Tuning a minibinder against a Nostoc DUF3368 protein

The target is a DUF3368 domain-containing protein from the cyanobacterium Nostoc, or possibly one domain of it.

Target sequence: MQIVLNSSPLIFLAKLSYLNQFIEYPDDFYIPQSVAEEISAKSDPASQTIQTLINTGKLQVRTSSLKTLLNSLNQRLGKGESEAIALGIELNADYILLDDSTARREAKRLGLSIKGTLAVIKKL

The starting design is a 66-residue minibinder: NKILEKIKKLKKINKKKYKDYKKGWKEDLDMSSKEDRELYKKFTKFMYEELMDIVKEIIEEYLKNQ

Here is the predicted structure of the unmutated complex.
Amino acid sequence: MQIVLNSSPLIFLAKLSYLNQFIEYPDDFYIPQSVAEEISAKSDPASQTIQTLINTGKLQVRTSSLKTLLNSLNQRLGKGESEAIALGIELNADYILLDDSTARREAKRLGLSIKGTLAVIKKL
Amino acid sequence: NKILEKIKKLKKINKKKYKDYKKGWKEDLDMSSKEDRELYKKFTKFMYEELMDIVKEIIEEYLKNQ
Repeated sequence: MQIVLNSSPLIFLAKLSYLNQFIEYPDDFYIPQSVAEEISAKSDPASQTIQTLINTGKLQVRTSSLKTLLNSLNQRLGKGESEAIALGIELNADYILLDDSTARREAKRLGLSIKGTLAVIKKL
Repeated sequence: NKILEKIKKLKKINKKKYKDYKKGWKEDLDMSSKEDRELYKKFTKFMYEELMDIVKEIIEEYLKNQ
């Protein structure tokens, strides 16, 4: 499957030590460029775990080219959330990891499938 | 005092963000399930403490560097 992660589920899974187990699934995992930049600005253990997964190609960094959609979403959502939704559309992602209720609502309006951190933890 | 106002503002922002996350997290659960209710309770308590610890670290670092 193709899965796009926003920063909050990515960070929460890393902090709870579930991220490495989740990434071992035979899916393709993508994060927005803005999320990757947010992680690179941090030096805590969770951020280091995520950076290692980026460097080894387990987390694939992408930039969305849907500028009109991004501008519209950025009026209501954070940059990482907006890019995750836009990437979800561009990549035909099977689902997007989003925790914020406003972001989840906007993704649903656009016809995207979403899951959150707790959905992942229940699966593991 | 400016420091106390900054601390109060950071706490208020984090509490609002935490409430938005809790609402989203609950959407993936079956709240009629005891197992899911216990997961929600345990996870939300842990995440609240984690978010508040980040605020404490920021405040402590600021005070240390005065």

The target's site is mostly helical. It includes hydrophobic residues (Phe12, Leu16, Leu118, Ile121), basic ones (Lys15, Arg104, Lys108, Lys122) and loop residues such as Asp99, Asp100 and Gly116. The structures here are models, so every binding effect is a prediction and none is a measurement. Each variant is made from the best design so far and compared with it.

1. M47L: keep or toss, by predicted binding? Met47 sits in the binder's second helix and has no dependable contacts, because the starting design cannot be placed reliably on the target. Result: Keep; predicted binding improves greatly, and this becomes the best design so far. Leu47 rests against the target's Phe12. Leucine is less flexible than methionine and may give that ring a better-defined surface to meet.

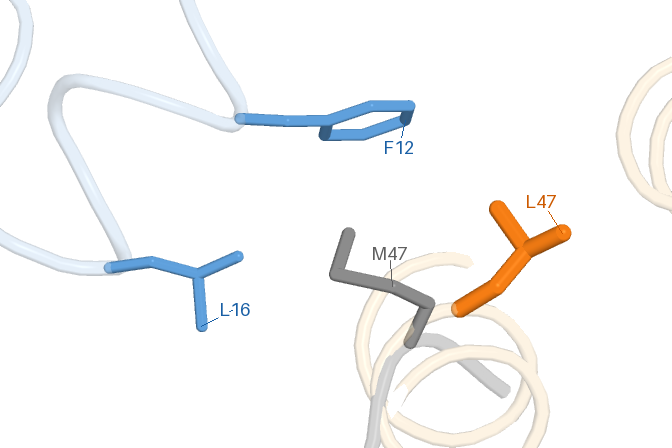
M47L beside the target's Phe12 and Leu16, with the old side chain in gray, the new one in orange and target residues in blue. Only one of the repeated predictions is pictured each time, with dashes for its possible hydrogen bonds; the text goes by what most predictions agree on, which may be fewer bonds.

2. Can W25H be regarded as beneficial for modeled engagement of the target? Trp25, in the binder's first helix, touches the target's Phe12, Asp99, Thr117 and Leu118, and hydrogen-bonds to Asp99. Result: No, it is predicted to be detrimental. His25 keeps the hydrogen bond but no longer reaches Phe12 or Thr117. The binder's Phe43 picks up both while losing Ile121, which apparently does not make up for tryptophan's broad ring.

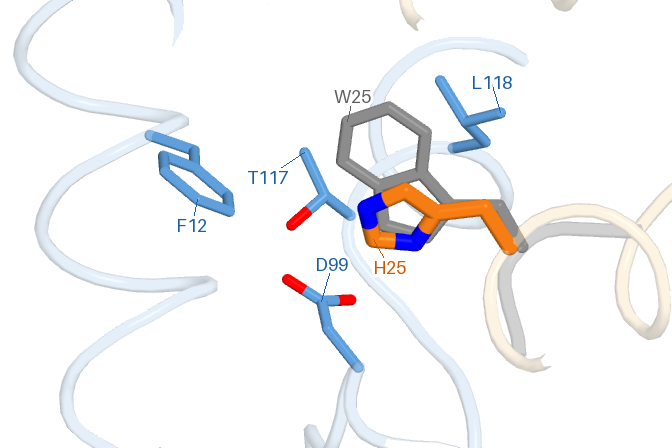
W25H with the target's Phe12, Asp99, Thr117 and Leu118.

3. Is the D28T variant a stronger binder in the model? The binder's Asp28, in the first helix, forms a salt bridge with the target's Arg104, hydrogen-bonds to the Gly116 backbone and touches Ala119. Result: No, it's predicted to be a far weaker binder. The model no longer settles on a docked arrangement. Threonine lacks the charge to pair with Arg104 and probably cannot reproduce the backbone bond.

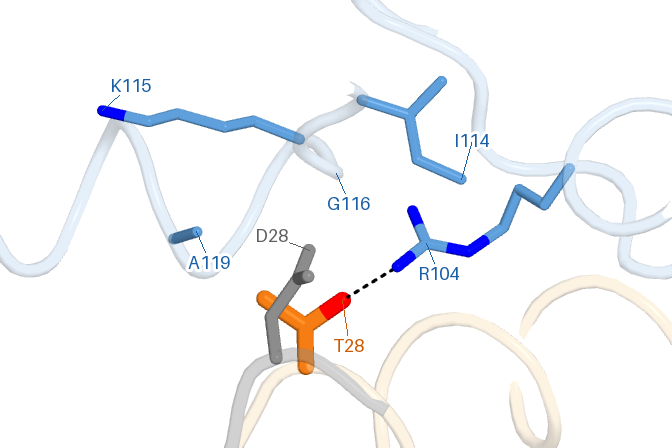
D28T with the target's Arg104, Gly116, Ala119 and nearby residues.

4. Is predicted binding impaired by G24T with F43V? The binder's Gly24, in the first helix, hydrogen-bonds through its backbone to the target's Arg104. Phe43, in the second, lies against the target's Leu16, Leu118 and Ile121. Result: Yes, it is impaired in the model. Thr24 trades the Arg104 bond for one to the Asp99 backbone, and the smaller Val43 loses Leu16. Either change could be responsible.

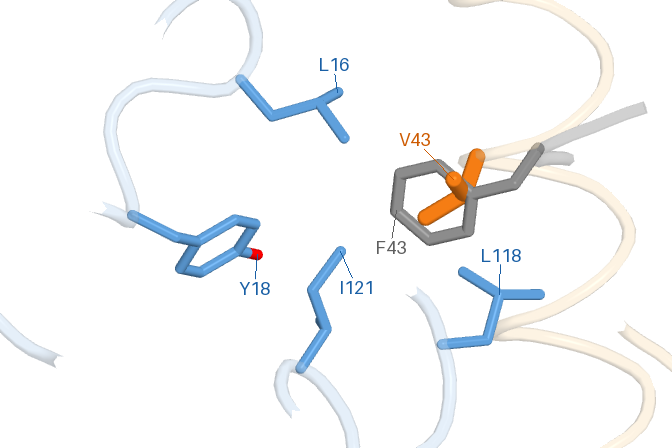
F43V with the target's Leu16, Tyr18, Leu118 and Ile121.

5. Could D36W give the binder a tighter predicted hold on the target? Asp36, in the binder's second helix, makes a salt bridge with the target's Lys122. Result: No, a much looser hold is expected. Trp36 still touches Lys122, but the salt bridge is gone. This lysine seems better served by an opposite charge than by a bulky ring.

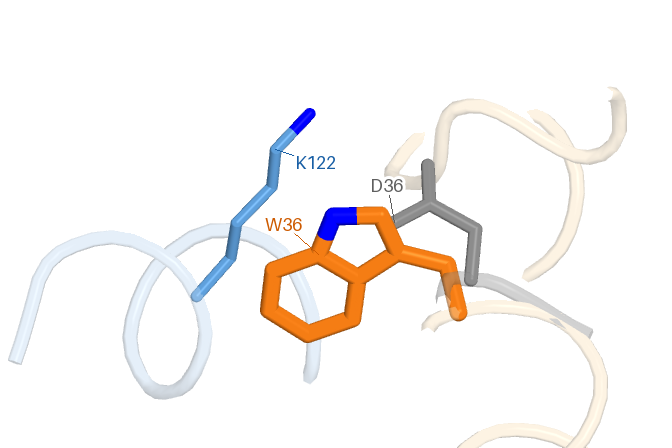
D36W beside the target's Lys122.

6. E27A with L47R: keep or toss, by modeled binding? The binder's Glu27, in the first helix, forms salt bridges with the target's Arg104 and Lys108, while Leu47 meets the target's Phe12. Result: Toss; predicted binding worsens sharply. No trustworthy complex emerges. Alanine cannot form salt bridges, and arginine brings a charge to a hydrophobic contact. Both are plausible causes, and this variant cannot separate them.

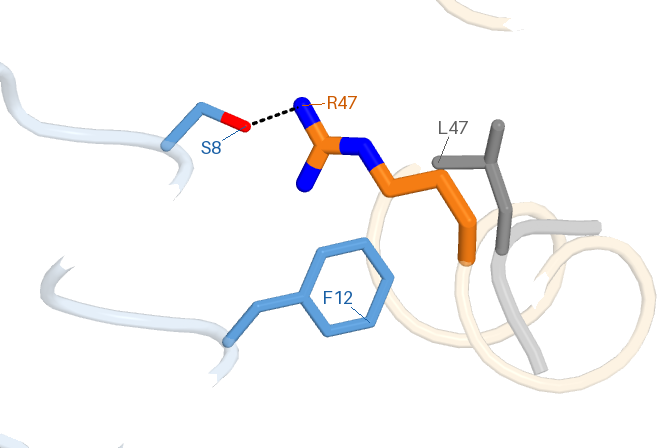
L47R with the target's Ser8 and Phe12.

7. Can L29P be regarded as beneficial for predicted engagement? Leu29, in the loop between the binder's helices, leans on the target's Leu118. Result: No, it is computed to be highly detrimental. The binder's placement becomes uncertain. Proline shortens the hydrophobic side chain and restricts the backbone, which may distort the loop right after Asp28.

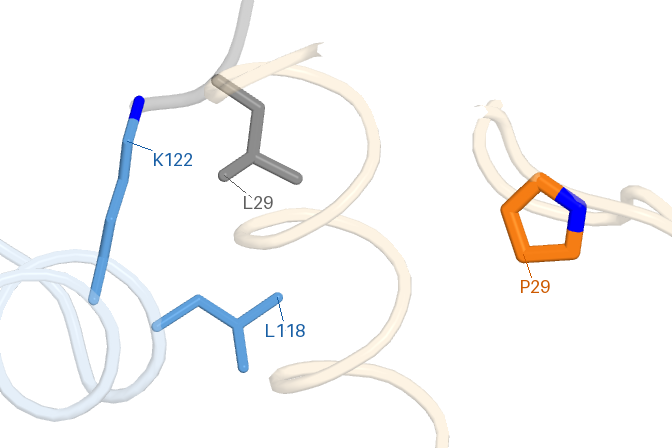
L29P, laid onto the earlier design's pose, with the target's Leu118 and Lys122.

8. Is the D28L variant predicted to be a stronger binder? The binder's Asp28 again starts out bonded to the target's Arg104 and Gly116 backbone, and touching Ala119. Result: No, it's a much weaker binder in the model. As with threonine, no reliable docking is found. Leucine is close to aspartate in shape but makes neither polar interaction, suggesting that filling the space is not enough.

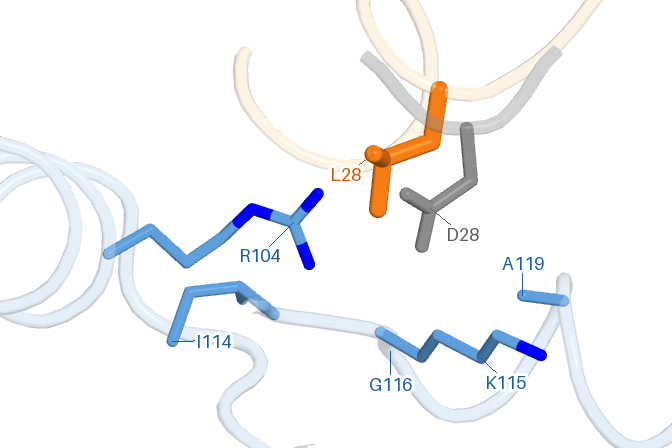
D28L, laid onto the earlier design's pose, with the target's Arg104, Gly116, Ala119 and nearby residues.

9. Is modeled binding impaired by G24Y? The binder's Gly24 has no side chain, and its backbone bonds to the target's Arg104. Result: Yes, predicted binding is severely impaired. The model cannot position this variant with confidence. The first helix probably runs too close to the target here to leave room for a tyrosine.

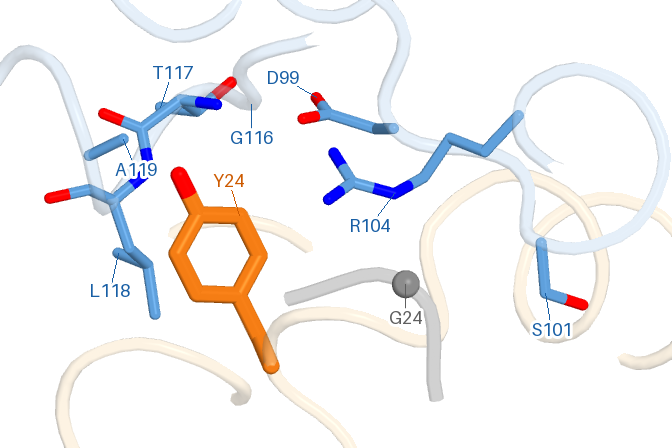
G24Y, laid onto the earlier design's pose, among target residues including Asp99, Ser101, Arg104 and Gly116.

10. Could F46I give the binder a tighter hold in the model? Phe46, in the binder's second helix, lies against the target's Phe12 and Leu16. Result: No, a looser hold is predicted. Ile46 touches the same residues, but the binder's Trp25 loses the target's Thr117, while Leu29 and Leu39 gain contacts. A smaller, nonaromatic side chain may cover this patch less fully.

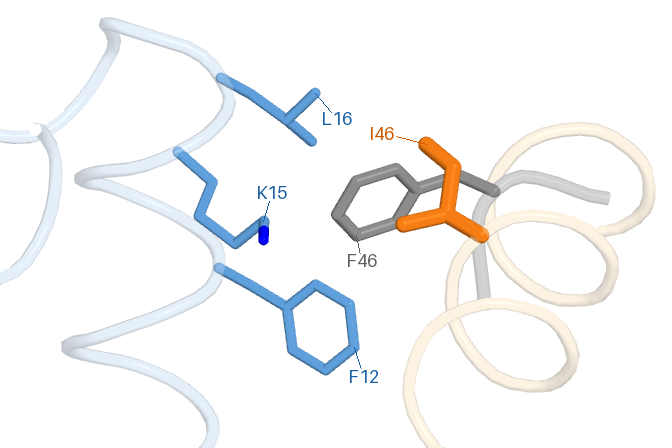
F46I with the target's Phe12, Lys15 and Leu16.

11. F46L: keep or toss, going by computed binding? This replaces the same binder ring that meets the target's Phe12 and Leu16. Result: Toss; predicted binding worsens greatly. Leu46 keeps both partners, yet the binder's Tyr21 loses Phe12 and its Trp25 loses Thr117. The ring may help seat the neighboring aromatics, although the contacts do not clearly explain why leucine fares so much worse.

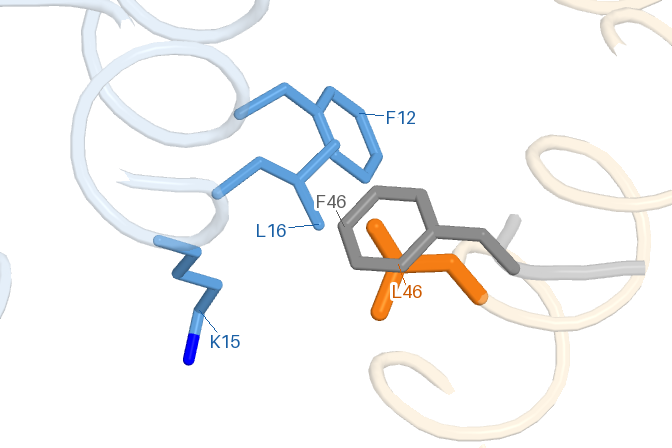
F46L with the target's Phe12, Lys15 and Leu16.

12. Can D28N be regarded as beneficial for computed engagement? It swaps an amide for the binder carboxylate that bonds to the target's Arg104 and Gly116 backbone. Result: No, it is predicted to be detrimental. Asn28 keeps the Gly116 bond and the Ala119 contact, but the Arg104 salt bridge becomes an ordinary hydrogen bond. The loss is milder than with threonine or leucine, so both hydrogen-bonding geometry and charge appear to matter.

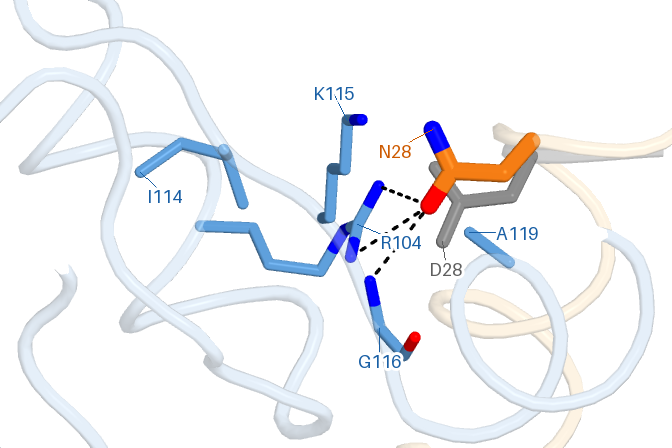
D28N with the target's Arg104, Gly116, Ala119 and nearby residues.

13. Is the D20I variant expected to be a stronger binder? The binder's Asp20, in the first helix, sits near the target's like-charged Asp100 and shares a backbone-to-backbone hydrogen bond with Ser101. Result: No, it is predicted to bind about as well, and Asp20 stays. Ile20 removes the like-charge pairing, touches Asp100 and Ser101, and keeps the bond. The backbone may matter more than the side chain here.

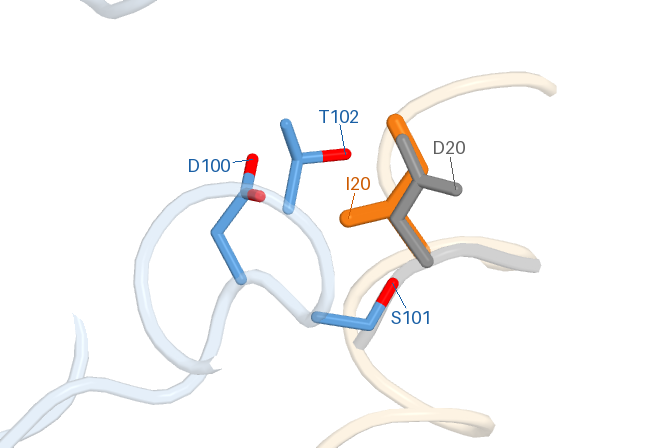
D20I with the target's Asp100, Ser101 and Thr102.

14. Is predicted binding impaired by F46W? The binder's Phe46 is still the side chain resting on the target's Phe12 and Leu16. Result: Not at all; it's enhanced in the model, and this becomes the best design so far. Trp46 meets the same residues. Together with the isoleucine and leucine variants, this suggests that the patch rewards a broad aromatic face.

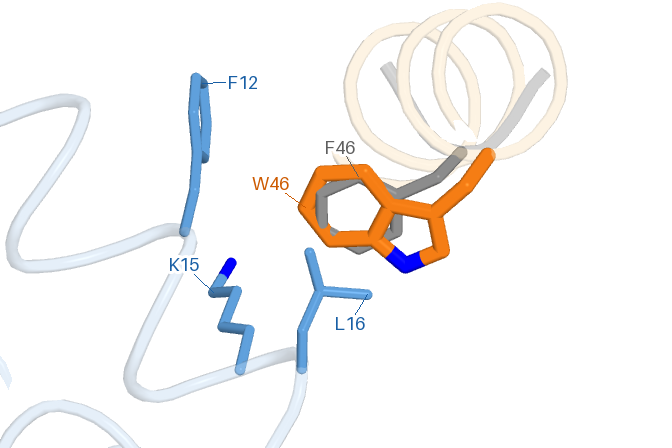
F46W with the target's Phe12, Lys15 and Leu16.

15. Could G24S with Y40F tighten the binder's modeled hold? The binder's Gly24 bonds through its backbone to the target's Arg104, and Tyr40, in the second helix, only grazes the target's Leu118. Result: No, a looser hold is predicted. Phe40 remains peripheral. Ser24, like threonine earlier, swaps the Arg104 bond for one to the Asp99 backbone, and the binder's Asp20 and Lys23 shift their contacts around the target's Ser101. That repetition points toward position 24, though Y40F cannot be ruled out.

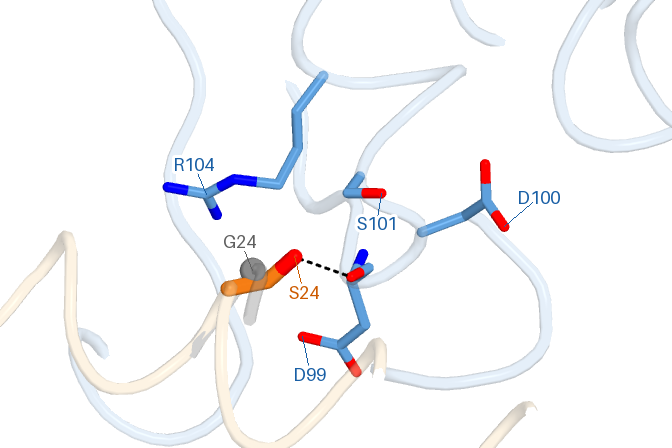
G24S with the target's Asp99, Asp100, Ser101 and Arg104.

16. L29M with E50D: keep or toss, by predicted binding? The binder's loop residue Leu29 touches the target's Leu118. Glu50, in the second helix, lies along the target's Lys15 and forms a salt bridge with it. Result: Toss; modeled binding worsens markedly. Met29 still meets Leu118, and the shorter Asp50 keeps the salt bridge but loses the close packing. The binder's Asp20 also loses its backbone bond to Ser101. These modest shifts do not readily explain so large a drop, or show which mutation causes it.

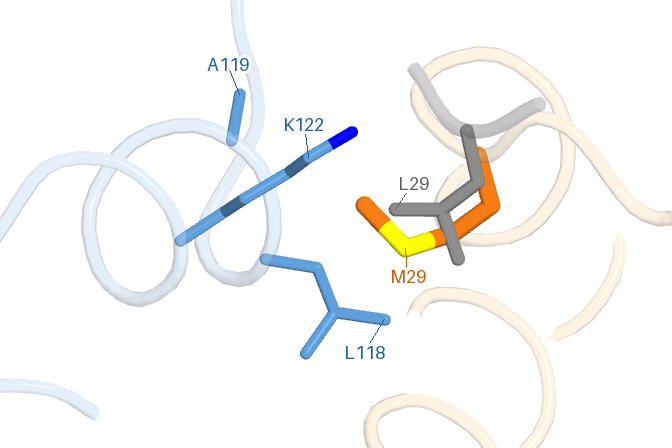
L29M with the target's Leu118, Ala119 and Lys122.

17. Can F43M with I58E be regarded as beneficial for modeled engagement? Both lie in the binder's second helix, where Phe43 now touches the target's Leu16, Tyr18, Leu118 and Ile121, and Ile58 has no consistent target contact. Result: Yes, the pair is predicted to be beneficial and is carried forward. Met43 keeps all but Tyr18, and Glu58 stays off the interface. The binder's Glu27 and Asp28 gain packing against Arg104 and Gly116 respectively, though Asp28 also nears the like-charged Asp99. Flexible methionine may let the first helix settle closer, or glutamate may suit the binder's own surface; neither is tested alone.

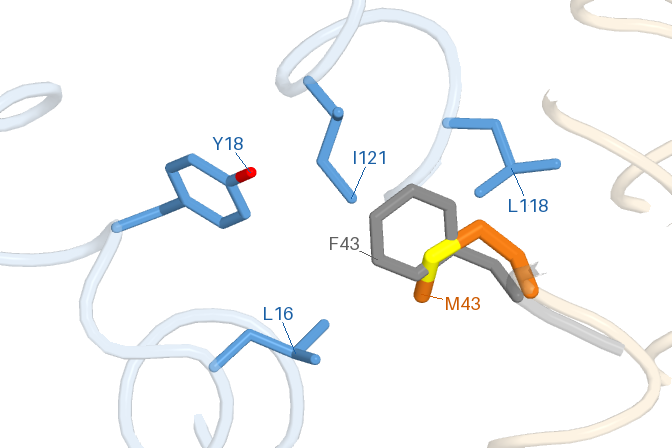
F43M with the target's Leu16, Tyr18, Leu118 and Ile121.

This last variant is the best design overall, carrying M47L, F46W, F43M and I58E. Its interface is modeled with confidence, and its predicted binding is far better than that of the start.

Final sequence: NKILEKIKKLKKINKKKYKDYKKGWKEDLDMSSKEDRELYKKMTKWLYEELMDIVKEEIEEYLKNQ

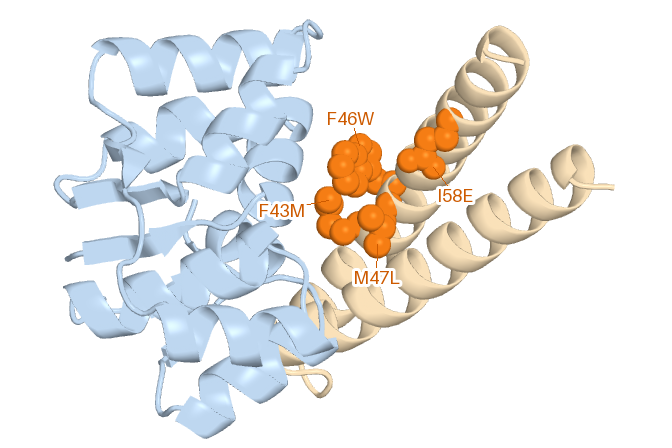
The final complex, with the target in pale blue, the binder in pale orange and side chains that differ from the start as orange spheres.

What does this target want from a binder? The predictions favor generous hydrophobic cover for its Phe12, Leu16, Leu118 and Ile121. On the binder, that means tryptophan at 25 and 46 and leucine at 47, supported by Tyr21, Leu29 and Met43, although methionine's own contribution is uncertain.

They also favor acidic partners for the target's basic residues. Binder Asp28 is the clearest case, pairing with Arg104 while bonding to the backbone at Gly116, Leu118 and Ala119. Asp36 serves Lys122. Glu27 reaches Arg104 and Lys108, and Glu50 reaches Lys15, but these glutamates are changed only alongside other mutations. Binder position 24 appears best left as glycine, whereas 20 tolerates isoleucine.

The models argue against bulk at 24, smaller side chains at 25 or 46, proline at 29, and neutral replacements for the aspartates at 28 and 36.